A minibinder against a Thermococcus Mrr domain protein

The binder covered a surface of the target made of a helix, neighbouring strands and the C-terminal stretch, rich in arginine and lysine with tyrosines among them. The target was a type IV restriction endonuclease Mrr domain-containing protein from Thermococcus, and the binder had 82 residues. All structures and effects here were computed, so each verdict came from a predicted interface and none from an assay.

Target sequence: MPRRRGKGSGFEKRVTSRYRKGGYRVKRNVVGKRNGRRYEIDAIIERGKERYPTEIKGGKQILTASQILAVYKKLSYRKGIPTLILGPNVKLTNPAKKIAKEKGLRIKRITR

Starting binder sequence: MKIPDPDKQVMAVVRHEGEEYYYTAYFRDGEVVGFRPTREDSKLSGEFREAMKDVSYDSFESEVREFFKERGVEILELEIDE

Here is the predicted structure of the unmutated complex.
Amino acid sequence: MPRRRGKGSGFEKRVTSRYRKGGYRVKRNVVGKRNGRRYEIDAIIERGKERYPTEIKGGKQILTASQILAVYKKLSYRKGIPTLILGPNVKLTNPAKKIAKEKGLRIKRITR
Amino acid sequence: MKIPDPDKQVMAVVRHEGEEYYYTAYFRDGEVVGFRPTREDSKLSGEFREAMKDVSYDSFESEVREFFKERGVEILELEIDE
């Protein structure tokens, strides 16, 4: 089974490192099980009462509504506010934006 | 520090005189309700807090960029809730 984490892992490491320098505790590559199925999320980012189960998407890509639903679902298995961190060149389709808003998926964009 | 239930945040990472500063501003209904600088007692951090305390969420990015530009401070990254 190819490891998904090989591509984009440098971006994830940079993002999580900056959160750690900003005073957050970060647990990376968190594994869980739901209904007998294994899932993995990129990070849990926390500080005090703040807790963000988090997926990190970098590179140049367009995320669809079905992809956003899948991201939301697995993040919602964990306590906290489901969060999607986007690199500067990641876009969402309009239906994806609508679903993220409806579900309360926190969208955070990185820029310079 | 007590921060009323915020609904948005912006984190700025900047470099000034060889040091990195990490600023998180917290918002509720478009208004600043808290700040968390990593160097709370620095002159830069105090000036930032005072300058930004009344800036709305919708204009915050542009005001942050202007604040640091005026002072010759390099912005390394902004992370903005959408």

Every mutation was made in the binder, and each variant was built on and compared with the running best, initially the starting design.

Y22D, in the binder's second strand, was predicted to be deleterious. The tyrosine had rested against R18, K21 and G22 of the target helix, and without it no reliable complex was modelled. A short, charged aspartate probably could not replace the ring's broad contact.

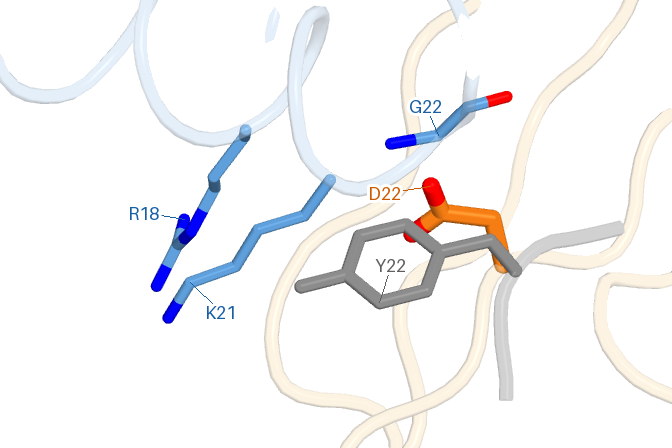
Y22D overlaid on the earlier pose near target R18, K21 and G22, with the old side chain gray, the new one orange and target residues blue. Here and below, any dashes link polar atoms that lie close in one sampled model; the description keeps to bonds found in a majority of the models.

E79D with D81H, both in the fourth strand, weakened predicted binding. Binder E79 had hydrogen-bonded to target Y19 and lain against K108 and I110, while binder D81 had formed salt bridges with R106 and K108. The variant's placement was uncertain, and either the shortened side chain or the lost charge could have been responsible.

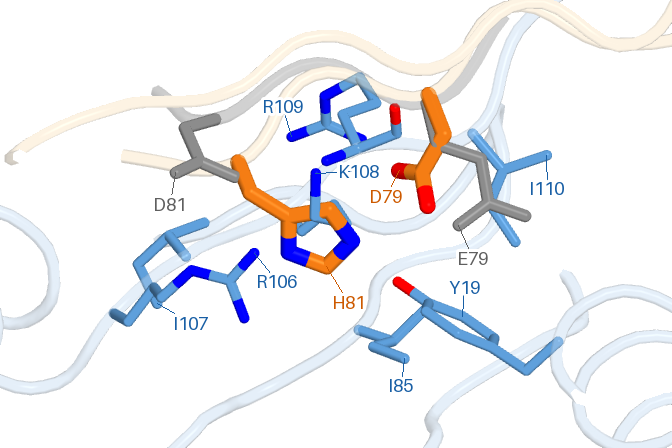
E79D and D81H overlaid on the earlier pose near target Y19, R106, K108 and I110.

The pair T24M and D81W was also predicted to be deleterious. Binder T24, in the second strand, had only grazed target Y24 and R47, whereas the tryptophan removed the acid facing R106 and K108. No dependable pose emerged. Both variants lacking D81 thus fared poorly, although neither isolated it.

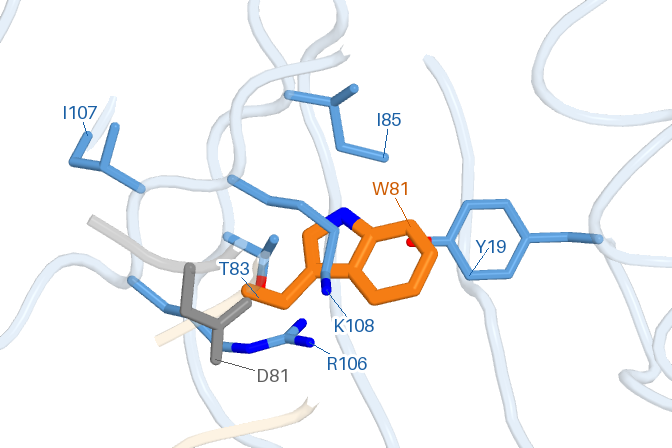
D81W overlaid on the earlier pose near target Y19, R106 and K108.

Q9T with L78M was predicted to be beneficial and became the running best. In the first strand, threonine gave up the glutamine's hydrogen bonds to target Y24, E50 and Y52 and bonded to R106 and K108. In the fourth strand, methionine kept the leucine's backbone pairing with target T111. Binder R65 gained a hydrogen bond to T111, and binder D81 lost its salt bridge to R106. Neither mutation could be credited alone.

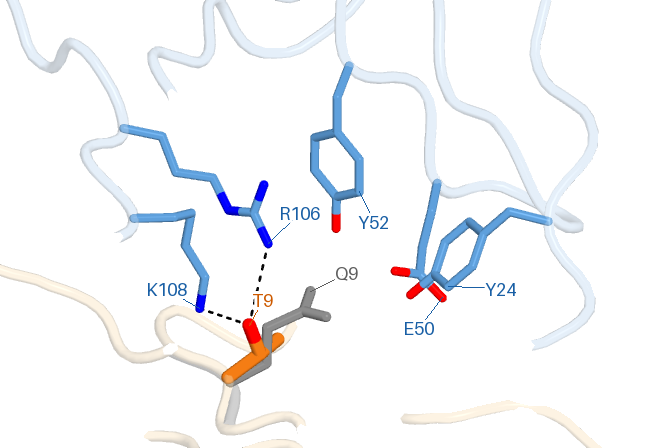
Q9T among target Y24, E50, Y52, R106 and K108.

Predicted binding was much stronger with E79I, which was carried forward. Isoleucine lost the hydrogen bond to target Y19 but still nestled against Y19, K108 and I110. An aromatic ring, a lysine's hydrocarbon stem and an isoleucine make a largely nonpolar site, which probably suited a strand-favoring hydrophobic residue better than a partly buried charge. Elsewhere, binder M11 reached target Y24, binder E20 formed a salt bridge with R18, and binder D81 regained its bridge to R106.

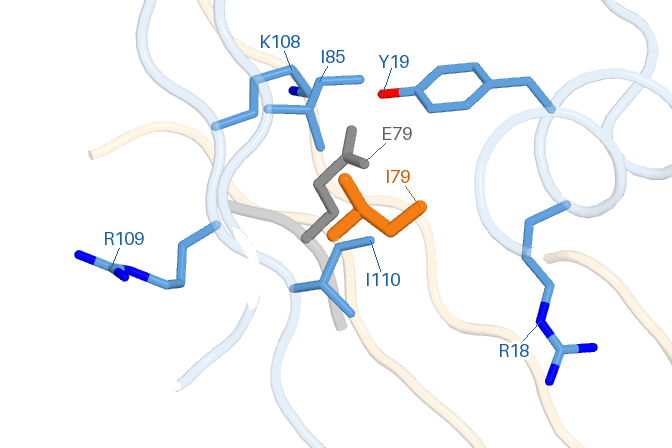
E79I beside target Y19, K108 and I110.

E20F, in the second strand, was predicted to be strongly deleterious. It removed the new salt bridge to target R18, and the complex could no longer be modelled with confidence. The position appeared to need charge complementarity more than a large nonpolar surface.

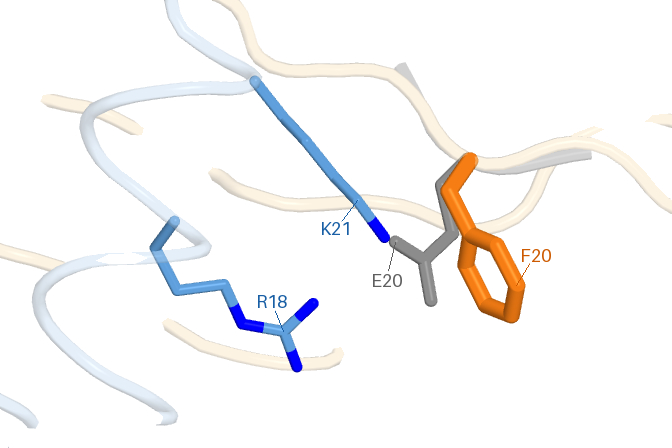
E20F overlaid on the earlier pose near target R18 and K21.

Combining D7R and E77T gave weaker predicted binding. Binder position 7, in the first strand, only brushed target R106 with either side chain. In the fourth strand, E77 had formed salt bridges with target R14 and R18 and touched I110, while threonine merely leaned on R18. The bridge from binder E20 to R18 also disappeared. The lost charge pairing was a likely cause, though D7R may have contributed.

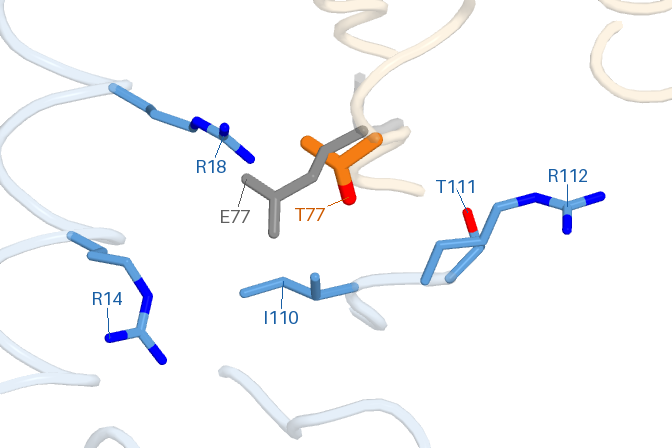
E77T near target R14, R18 and I110.

E77G on its own was predicted to be strongly deleterious. Glycine offered nothing to target R14 and hardly reached R18, and the bridge from binder E20 was again lost. This isolated the value of the glutamate, although glycine's flexibility may also have unsettled the strand.

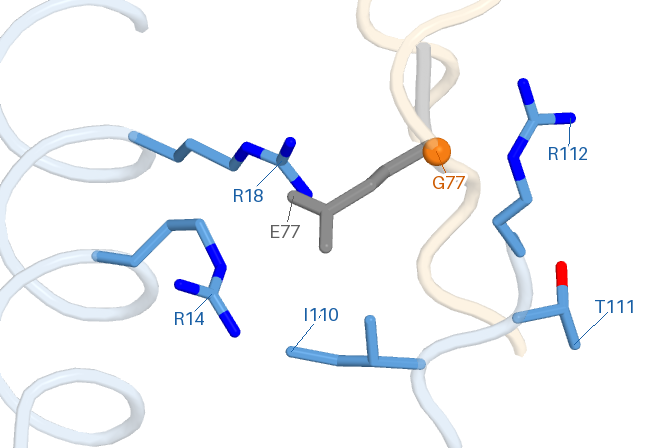
E77G near target R14, R18 and I110.

The fourth-strand mutation I80R was predicted to be neutral and was not kept. Arginine made the same backbone hydrogen bonding to target R109 as isoleucine. Because that contact ran through the main chain, it could plausibly tolerate a very different side chain.

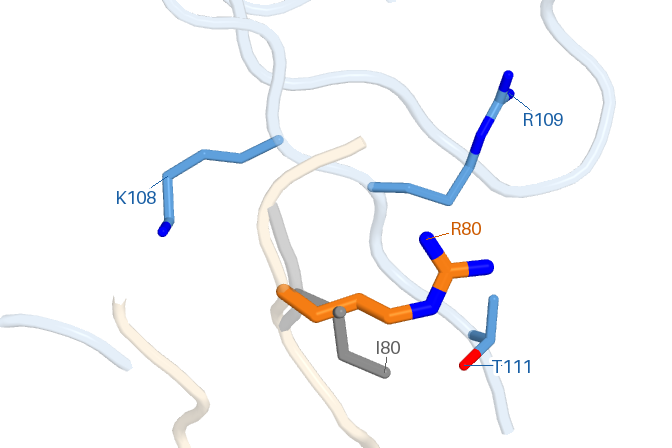
I80R beside target K108, R109 and T111.

T9R together with I80Q made predicted binding much weaker. Binder T9 had hydrogen-bonded to target K108, and binder I80 had paired with R109, but the variant had no trustworthy pose. Since position 80 had tolerated arginine, suspicion fell on the new positive charge at position 9, near target R106 and K108, though this was not tested separately.

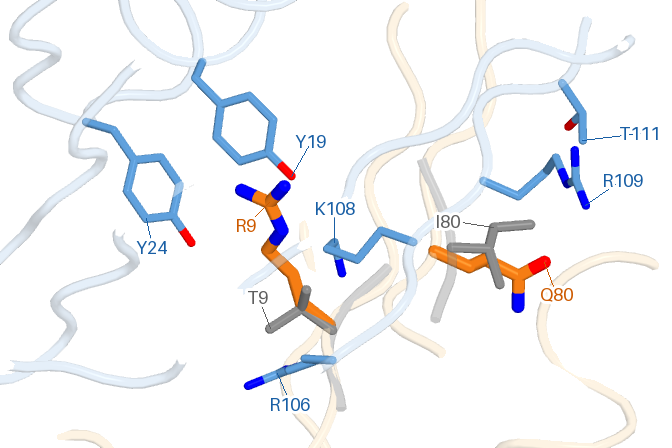
T9R and I80Q overlaid on the earlier pose near target R106, K108 and R109.

For E20R, the predicted effect was deleterious. The salt bridge to target R18 gave way to two positive charges close together. Along with E20F, this suggested that an acid was preferred at this position.

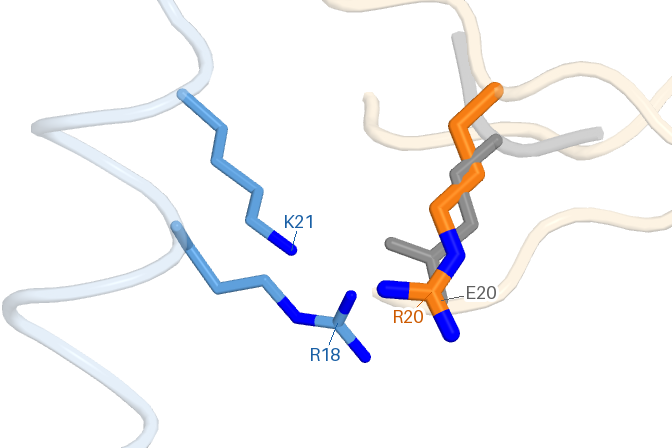
E20R near target R18 and K21.

M1Q with T9Q strengthened predicted binding, and this variant became the running best. Binder position 1, in the N-terminal loop, had no lasting target contact before or after. The restored Q9 traded threonine's bonds to target K108 for hydrogen bonds to Y24 and E50, while binder R65 lost its bond to T111. Glutamine's longer reach may have helped, but both directions of this swap had now accompanied a gain, each with a second mutation, so its own effect remained unclear.

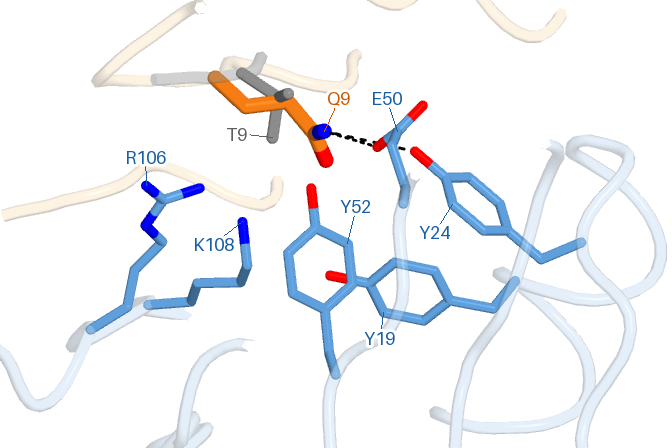
T9Q among target Y24, E50 and K108.

E40V with I80V was predicted to be deleterious. Binder loop position 40 stayed clear of the target, and V80 kept the backbone pairing with R109. Binder E61 and R65 even gained hydrogen bonds to target T111, so the contacts did not explain the decline.

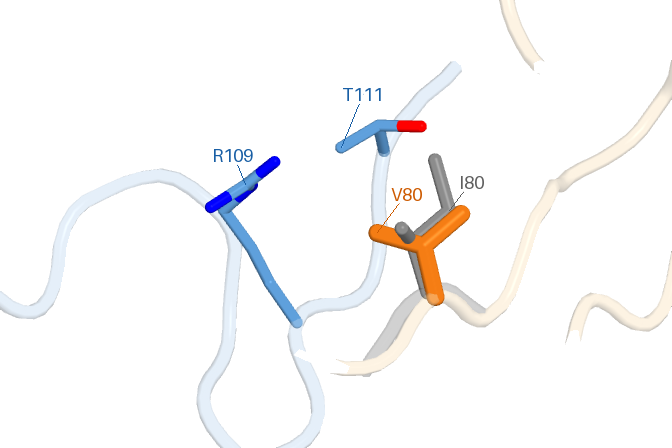
I80V beside target R109 and T111.

Predicted binding was weaker for D41P with S59E. Neither position, in a binder loop and the second helix respectively, engaged the target steadily in either form. Binder Y26 lost its hydrogen bond to target R47 and binder R36 came to touch Y24, hinting at an indirect shift.

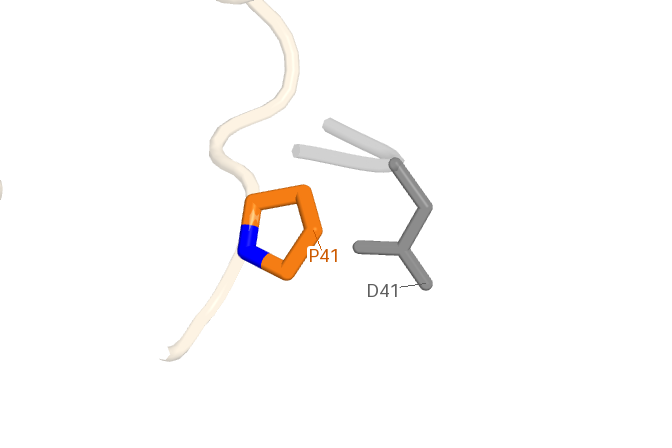
D41P, with the old binder overlaid on the new pose and no target residue near enough to draw.

Two loop mutations, T38V and S56P, were together predicted to be neutral and were not retained. Threonine had skimmed target K21, valine settled against G22, and binder position 56 remained out of contact. The small nonpolar contact at the rim apparently added little.

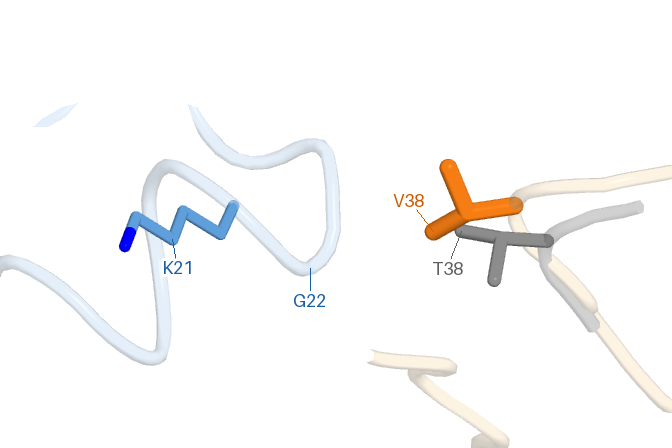
T38V near target K21 and G22.

R65V with I79M was predicted to be strongly deleterious. Valine, in the binder's second helix, could not keep the arginine's hydrogen bond to the backbone of target R112. Methionine retained the contacts with Y19, K108 and I110 and reached I85 and R109 as well, but binder Q9 and M11 lost contacts with target Y24, and binder Y22 lost its hydrogen bond to R18. Either the missing arginine or a poorer fit of the flexible methionine could have outweighed the wider contact.

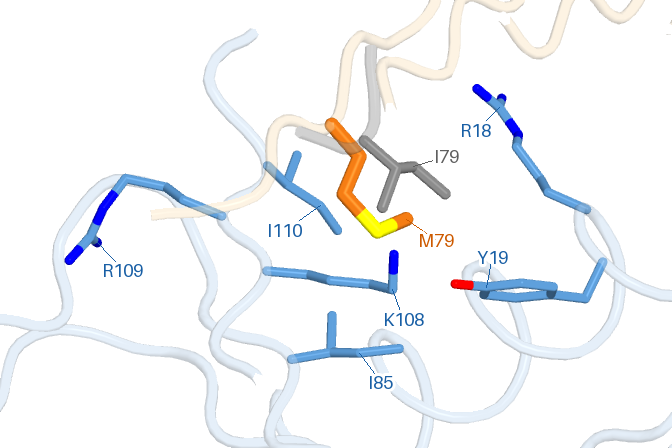
I79M among target Y19, I85, K108, R109 and I110.

The overall best design came from the M1Q and T9Q variant and differed from the start by M1Q, L78M and E79I. Its interface was confidently modelled, and its predicted binding was much stronger than that of the starting design.

Final binder sequence: QKIPDPDKQVMAVVRHEGEEYYYTAYFRDGEVVGFRPTREDSKLSGEFREAMKDVSYDSFESEVREFFKERGVEILEMIIDE

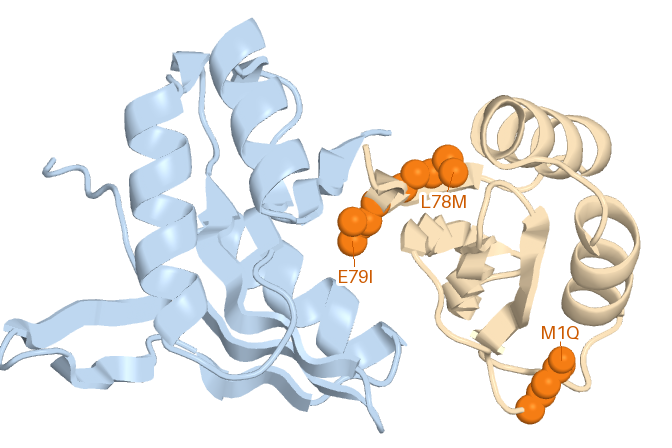
The whole final complex, with the target pale blue, the binder pale orange and side chains that differ from the start as orange spheres.

Overall, the predictions favored a binder strand paired through its backbone at positions 78, 80 and 82 with target T111, R109 and I107, with side chains matched to the surface alongside. The clearest gain came from a branched hydrophobic residue at binder position 79, against target Y19, K108 and I110. Acids were favored opposite the target's basic residues: E77 facing R14 and R18, E20 near R18 (although its salt bridge was not seen in the final model) and, on less direct evidence, D81 facing R106 and K108.

The predictions also favored keeping the binder's Y22 against the target helix. The best design retained a neutral hydrogen-bonding residue at position 9 and R65 reaching target R112, though neither was tested alone. The changes to avoid were removing the acids, replacing the ring at position 22 with a small charged group, and adding positive charge beside target R18 or, less certainly, R106 and K108.